# A nanobody against a Microbacteriaceae DNA mismatch repair protein

The target was a DNA mismatch repair protein from Microbacteriaceae, possibly a single domain of it.

Target sequence: MSAIATNATRTREPFPDVVPGLQISPAAPGLWRVTRPQGAVLGHIEQRGVGAELRFGAKRLVAGGIRSIELGEFWSSRDAAEVFR

Starting nanobody, numbered sequentially along the chain: QVQLQESGGGLVQAGDSLRLSCAASGRTSDIYLMGWFRQAPGKEREFVAGIKWSGDRTHYADFVKGRFTISRDNVKNTVYLQMNSLKPEDTAVYYCAALTRRLSSLSEEFYDYWGQGTQVTVSS

Folding the sequences together gives this model.
């Protein structure tokens, strides 16, 4: 089957978009770490739902990396990354 | 700068259909995305459906499960929510909202303009 499998959350997949000014790398299945080019960690993007309910949450690291705050949910991985720029 | 007015709410029986309308006026060229949200008594407001102002992409919350359809009338600057197979748990105030930033989001904090809401009550 050549179609992208709906179980992308089962493995560490590359982030599907290139977003200028950010480096986004897999951290766990369905989870990506967002960093600046110089290596500062900004937060994470996480895949939520499957199929028609697929959406992406963005969380910013705060308190020196101890906690995260929710930045929102987005229809696409690209939009979730955009809020870090 | 954008005004939104919902209409079409009412009292219906479980299994019935209802069509909500949201008329947009003012600087409607600023709109990137329109959304419907709902709030039941004692609950947080939640996303129902969204449509890009271009009309080419839609998104639905999990609980919709194909029962609702969002659409847009390009001429009238109006967005519709066709609600079929209504259940008592769909009882809520339904709000129309407009997002002007170039992002497609389910999160209410990104929506800049809001209607006053229209009540939908579904009896068993």
């Amino acid at each position: 089957m050549s179609a992208i499998a709906t179980n992308a959350t089962r493995t560490r997949e590359p982030f599907p978009d290139v977003v200028p000014g950010l480096q986004i790398s897999p951290a766990a299945p369905g989870l990506w770490r967002v960093t600046r080019p110089q290596g500062a960690v900004l937060g994470h993007i996480e895949q939520r739902g499957v199929g028609a309910e697929l959406r992406f949450g963005a969380k910013r690291l705060v308190a020196g990396g101890i906690r995260s705050i929710e930045l929102g949910e987005f229809w696409s991985s690209r939009d979730a990354a955009e809020v870090f720029r | 700068q954008v005004q939104l007015q919902e209409s079409g709410g009412g009292l219906v029986q479980a299994g019935d259909s209802l069509r909500l309308s949201c008329a947009a006026s003012g600087r409607t060229s600023d709109i990137y995305l329109m959304g419907w949200f709902r709030q039941a008594p004692g609950k947080e407001r939640e996303f129902v459906a969204g449509i890009k102002w271009s009309g080419d992409r839609t998104h639905y919350a999990d609980f919709v499960k194909g029962r609702f359809t969002i659409s847009r009338d390009n001429v009238k600057n109006t967005v519709y929510l066709q609600m079929n197979s209504l259940k008592p748990e769909d009882t809520a105030v339904y709000y129309c909202a407009a997002l002007t930033r170039r992002l497609s989001s389910l999160s209410e904090e990104f929506y800049d303009y809001w209607g006053q809401g229209t009540q939908v009550t579904v009896s068993s």

Nothing was measured in a laboratory: every structure and every effect was a computed prediction.

## CDR3 and the target's strand and helix

The first round put isoleucine in place of the binder's Leu103, which lay against Asp79 and Val83 in the target's helix. Our model suggested that this did not affect recognition, and the starting design remained the parent sequence. Ile103 touched the target's Phe74 and Asp79, apparently trading one hydrophobic contact for another.

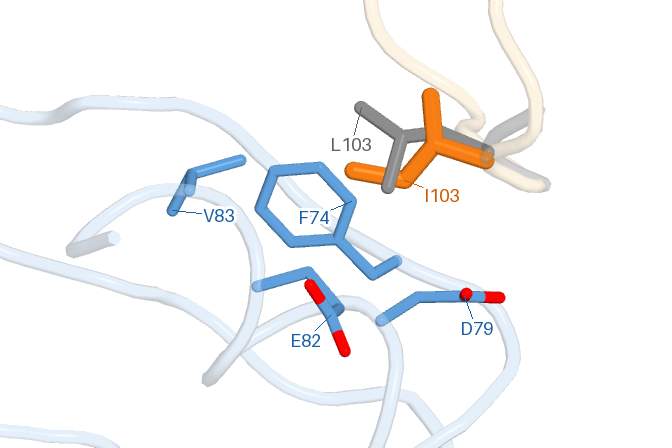
Isoleucine in place of Leu103 near target Phe74, Asp79 and Val83, with the old side chain gray, the new one orange and the target blue. Throughout, dashed lines are the polar contacts of just the one model drawn; only those that persist from model to model count as bonds in the text.

Next came arginine in place of Ser104, which rested on the target's Trp75 and made backbone hydrogen bonds to it and to Asp79. With this mutation, the complex was expected to form far less readily. No reliable pose emerged. Although arginine could in principle pair with Asp79, it was probably too long for a site where the backbone approached so closely.

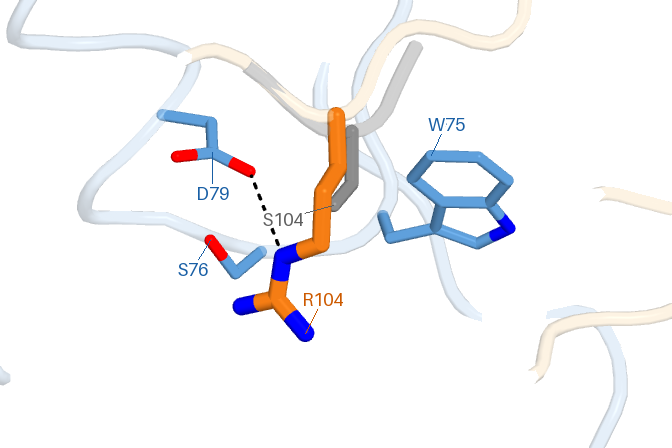
Arginine in place of Ser104, beside target Trp75 and Asp79.

Consider tyrosines in place of Ser104 and Ser105, with tryptophan in place of Leu106. Ser105 and Leu106 both hydrogen-bonded to the backbone of the target's Glu73 and touched Phe74, and Leu106 also reached Arg55 and Trp75. The combination greatly worsened predicted binding. Three large rings probably crowded this segment, though none could be blamed individually.

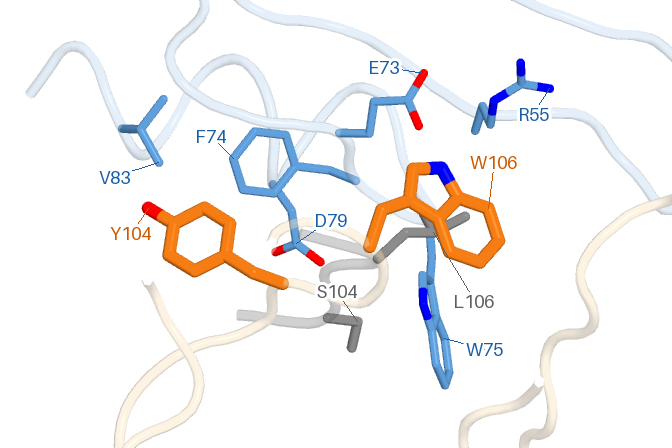
Tyrosine and tryptophan in place of Ser104 and Leu106, overlaid on the parent pose near target Glu73, Phe74 and Trp75.

Phe110 of the binder sat on the target's Leu71, Phe74 and Val83. When glutamate was introduced in its place, predicted binding declined sharply. The model found no convincing arrangement, plausibly because a charge is costly to bury against three hydrophobic side chains.

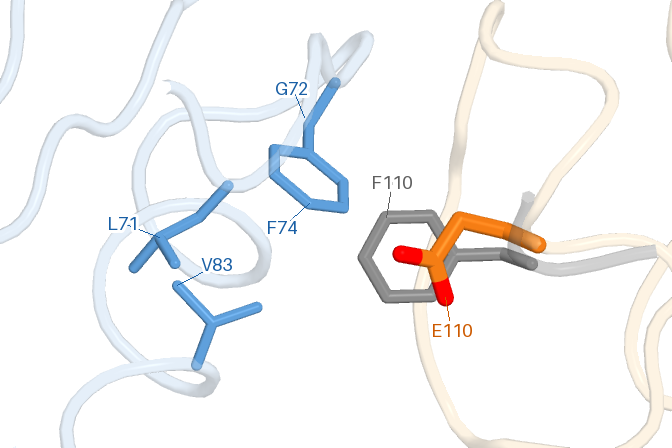
Glutamate in place of Phe110, facing target Leu71, Phe74 and Val83.

Methionine in place of Ser105 tested by itself the residue that touched the target's Phe74 and bonded to the Glu73 backbone. This mutation was predicted to be highly detrimental, leaving the pose uncertain. Methionine lacks a hydroxyl and needs more room, and either difference could have mattered.

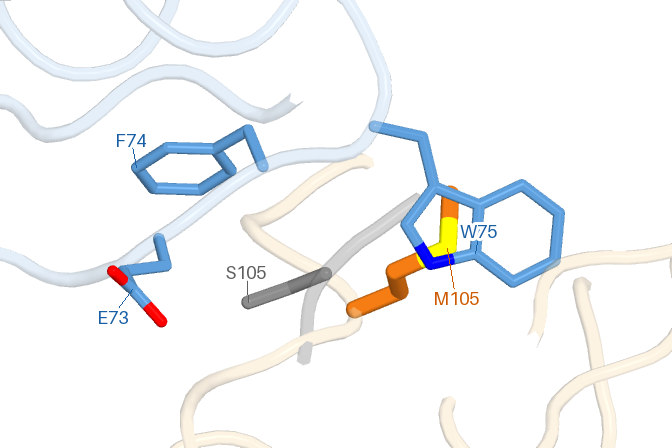
Methionine in place of Ser105, overlaid on the parent pose near target Glu73 and Phe74.

The following round put glutamine in place of Glu109, which only grazed the target's Leu71 and Gly72. Our model suggested that this enhanced recognition, and the variant became the parent sequence. Gln109 formed a hydrogen bond to the Leu71 backbone. An amide can donate such a bond where a carboxylate cannot, and shedding a negative charge may also have suited a strand bearing Glu70 and Glu73.

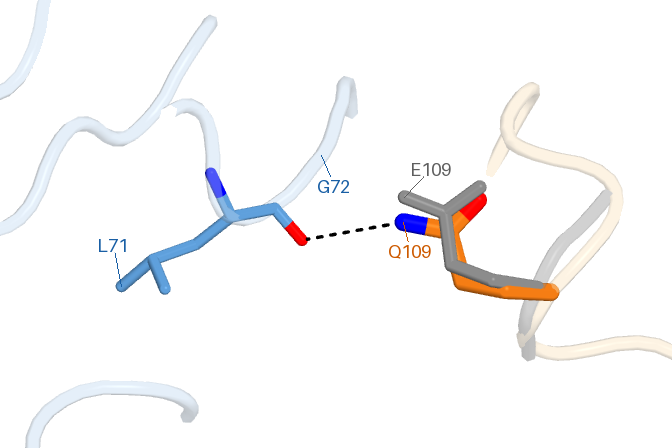
Glutamine in place of Glu109, beside target Leu71 and Gly72.

Alanine in place of Ser104, serine in place of Leu106 and glycine in place of Phe110 then shrank three side chains that lay against the target's Phe74 or Trp75. The complex was expected to form much less readily, and no dependable pose was found. Too much hydrophobic surface may have gone at once, but the mutations were not separated.

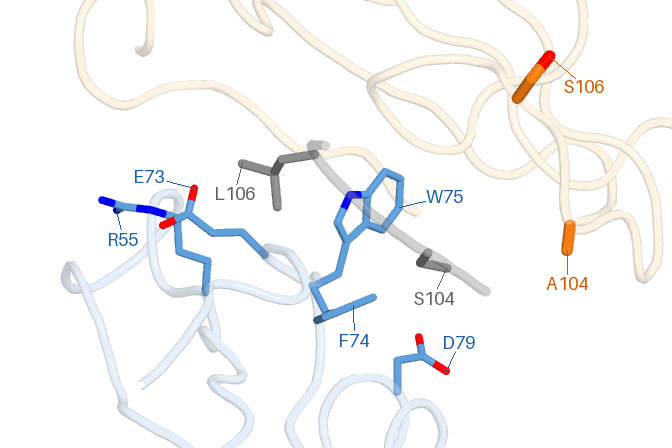
Alanine and serine in place of Ser104 and Leu106, overlaid on the parent pose near target Phe74 and Trp75.

## CDR2 and the surroundings of target Trp75

Consider tyrosine in place of Gly50, a CDR2 residue at the very edge of contact with the target's Trp75. It worsened predicted binding severely, leaving no credible complex. Glycine may have provided space that the target's indole ring or neighboring binder residues needed.

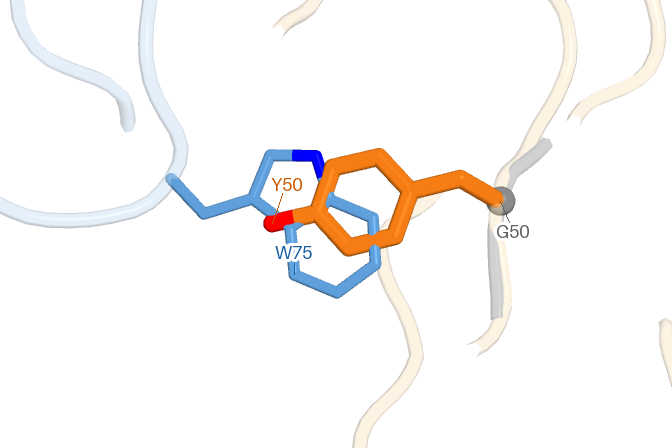
Tyrosine in place of Gly50, overlaid on the parent pose near target Trp75.

The binder's Arg57 also only brushed the target's Trp75. When glutamate was introduced in its place, predicted binding held steady, and the parent sequence was retained. Glu57 lay against Trp75. Tolerance of a reversed charge suggested that this position contributed little electrostatically.

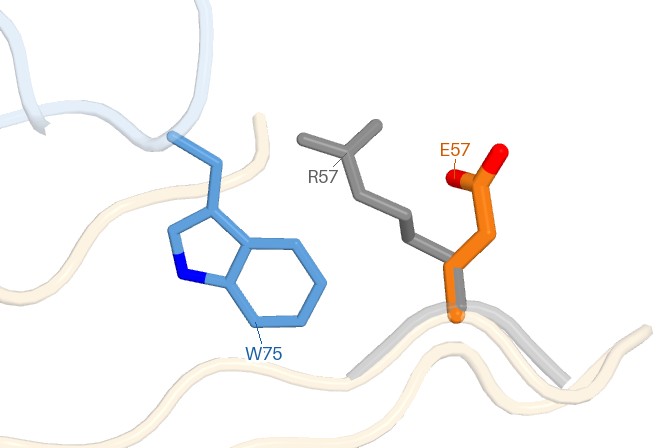
Glutamate in place of Arg57, beside target Trp75.

One round combined alanine in place of Gly50, aspartate in place of His59 and tyrosine in place of Ser104. All three original residues bordered the target's Trp75, and His59 also touched Glu53. The set was predicted to be strongly detrimental, with no settled pose. Crowding at position 104, as suspected with arginine, or repulsion between Asp59 and the target's Glu53 could have been responsible.

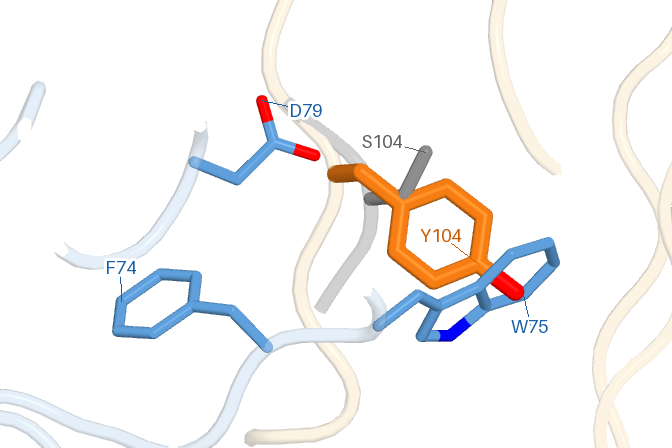
Tyrosine in place of Ser104, overlaid on the parent pose near target Trp75 and Asp79.

Another placed glutamate, valine and lysine in place of Gly50, Ile51 and Gln109, respectively. The first two had skimmed the target's Trp75, while Gln109 bonded to the Leu71 backbone. Our model suggested that the trio greatly hindered recognition. No trustworthy pose remained to show why, although crowding at position 50 was again possible.

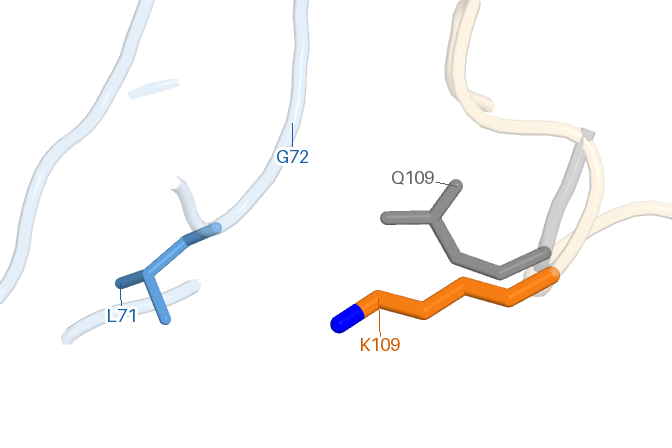
Lysine in place of Gln109, overlaid on the parent pose near target Leu71 and Gly72.

Methionine was then tried in place of His59, which touched the target's Glu53 and Trp75. The complex was expected to form less readily. Met59 kept only Trp75. The binder's Phe47 gained contact with that ring, but Leu33 and Ser104 lost it, and Asp62 no longer packed against the target's Glu53. Histidine seemed to help seat Trp75 among its neighbors.

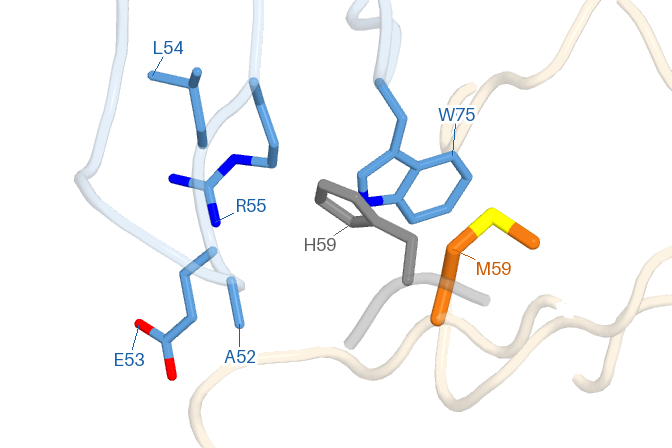
Methionine in place of His59, near target Glu53, Arg55 and Trp75.

Consider tyrosines in place of Thr58 and Arg102, with lysine in place of Leu103. Thr58 and Arg102 made marginal contact with the target's Trp75 and Asp79, respectively, while Leu103 covered Phe74, Asp79 and Val83. Predicted binding became far worse, and the pose was unresolved. A charge at the largely hydrophobic site of Leu103 was one possible cause.

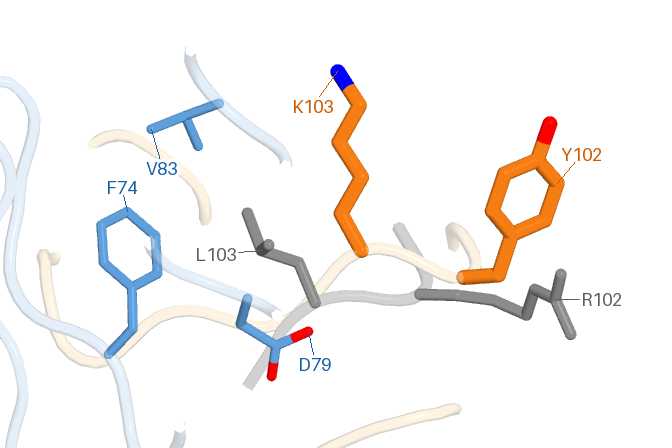
Tyrosine and lysine in place of Arg102 and Leu103, overlaid on the parent pose near target Phe74, Asp79 and Val83.

## CDR3 and CDR1 around target Phe74 and Trp75

Ser104 still rested on the target's Trp75, with backbone bonds to it and Asp79. When alanine alone was introduced in its place, predicted binding improved, and this became the parent sequence. The contacts were unchanged and so did not explain the gain. The hydroxyl was apparently dispensable, and a methyl group may have been easier to bury beside the indole.

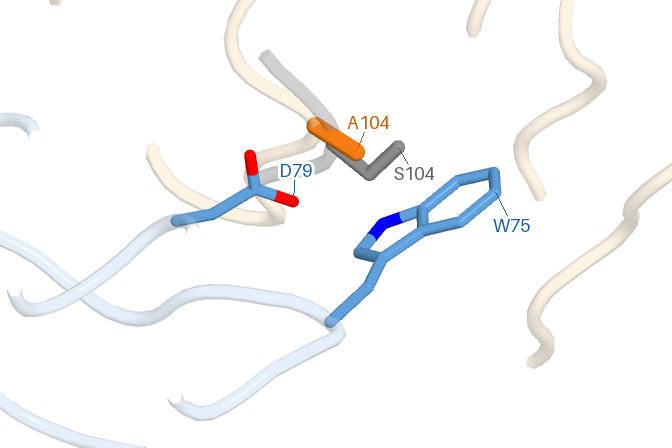
Alanine in place of Ser104, beside target Trp75 and Asp79.

The next round put histidine in place of Arg57, asparagine in place of Leu106 and valine in place of Phe110. Arg57 had grazed the target's Trp75, Leu106 had spanned Arg55 and Glu73 through Trp75, and Phe110 had touched Phe74 and Val83. The set was predicted to be neutral and was not kept. His57 met Trp75, Val110 retained Phe74, and Asn106 preserved the backbone bond to Glu73 while adding a bond to Trp75. The binder's Arg102 and Ser107 also gained contacts, so new interactions may have offset lost packing.

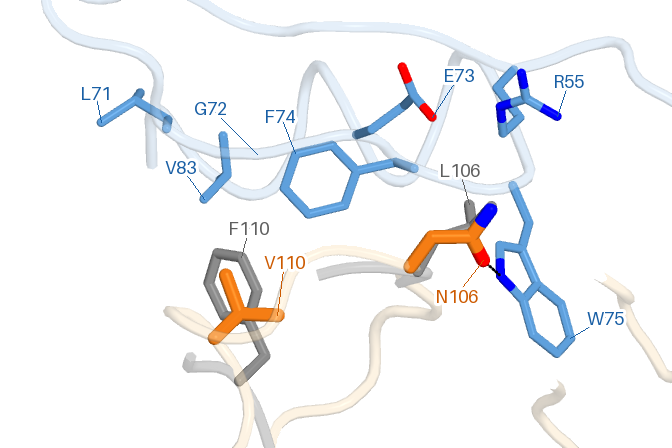
Asparagine and valine in place of Leu106 and Phe110, near target Glu73, Phe74, Trp75 and Val83.

In CDR1, phenylalanine was tried in place of Leu33, which leaned on the target's Trp75. Our model suggested that this hindered recognition. Phe33 still touched Trp75, and the binder's Phe47 and Phe110 gained contacts, but Ala104 lost its backbone bond to Trp75. The ring may have shifted the fit without enough compensation.

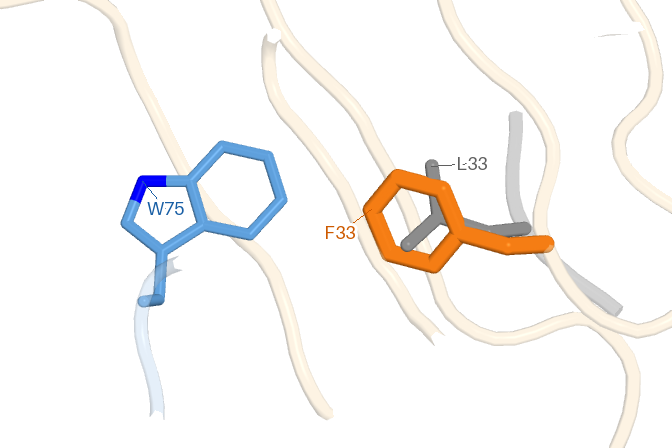
Phenylalanine in place of Leu33, beside target Trp75.

Glycine in place of Leu103, valine in place of Leu106 and aspartate in place of Ser107 came together. Leu103 had touched the target's Phe74, Asp79 and Glu82, and the other two had bonded to the Glu73 backbone. The complex was expected to form far less readily, and no firm pose resulted. Lost packing on the helix and an acid placed near Glu73 were both plausible causes.

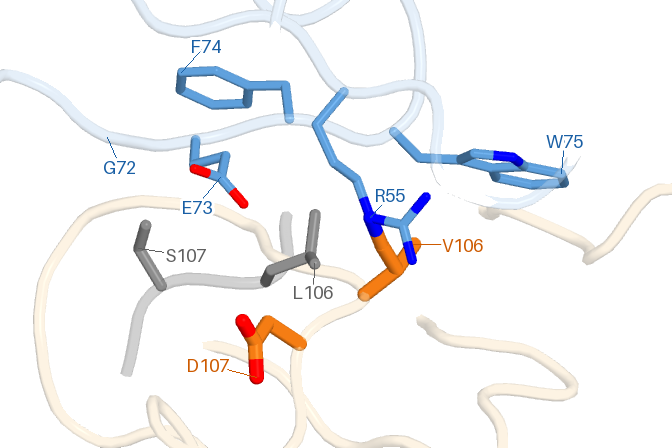
Valine and aspartate in place of Leu106 and Ser107, near target Gly72, Glu73 and Phe74.

Consider tyrosine in place of Leu33, asparagine in place of Leu106 and valine in place of Phe110. The original residues lay on the target's Trp75, its Glu73 to Trp75 stretch, and its Phe74 and Val83, respectively. Together the mutations improved predicted binding and were kept. Tyr33 and the binder's Phe47 both touched Trp75, Asn106 made an additional hydrogen bond to Glu73, and Val110 retained only faint contacts.

Arg102 gained a backbone bond to the target's Arg78, and Ser107 met Gly72. Meanwhile Ala104 lost its bond to Trp75, Gln109 its bond to Leu71, and Asp62 its packing on Glu53. Tyr33 may have suited the remodelled CDR3, but it was never tested alone and the earlier neutral set had also altered Arg57, so the credit belonged to the combination.

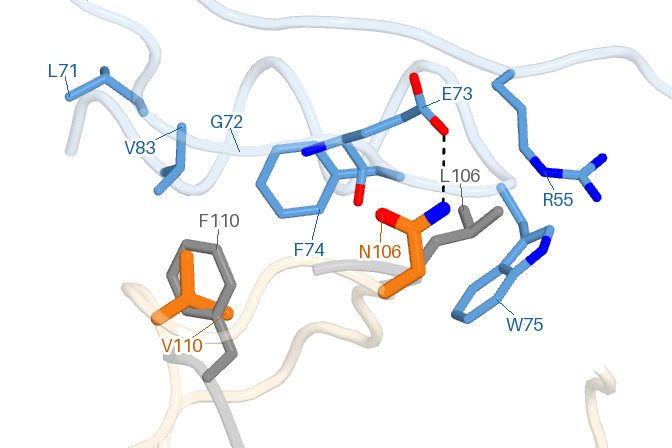
Asparagine and valine in place of Leu106 and Phe110, near target Leu71, Glu73, Phe74 and Trp75.

## The interface as a whole

The best design carried Tyr33, Ala104, Asn106, Gln109 and Val110. It was predicted to bind far better than the starting nanobody, with a confidently modelled interface.

Final sequence: QVQLQESGGGLVQAGDSLRLSCAASGRTSDIYYMGWFRQAPGKEREFVAGIKWSGDRTHYADFVKGRFTISRDNVKNTVYLQMNSLKPEDTAVYYCAALTRRLASNSEQVYDYWGQGTQVTVSS

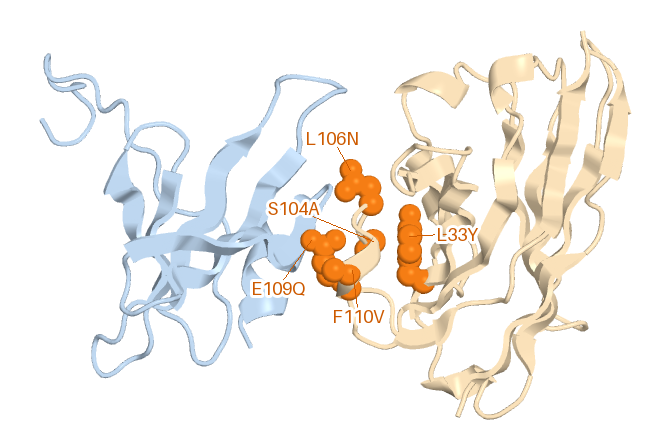
The final complex, with the target pale blue, the binder pale orange and the mutated side chains as orange spheres.

The predictions favored a binder that surrounded the target's Trp75, here with Tyr33, Phe47, His59, Ala104 and Asn106, and ran CDR3 along the adjoining strand. There they favored small side chains at binder positions 104 and 105, hydrogen bonds from residues 105 to 107 to the target's Glu73 backbone, and a neutral amide at 109, which finally bonded to the Glu70 backbone. Against the target's helix, they favored leucine or isoleucine at 103, with the binder's Arg101 and Arg102 adding hydrogen bonds.

Position 57 tolerated varied chemistry, whereas Tyr33, Asn106 and Val110 were supported only in combination. The predictions argued against bulk at 50, 104 or 105, an acid at 110, methionine at 59 and phenylalanine alone at 33.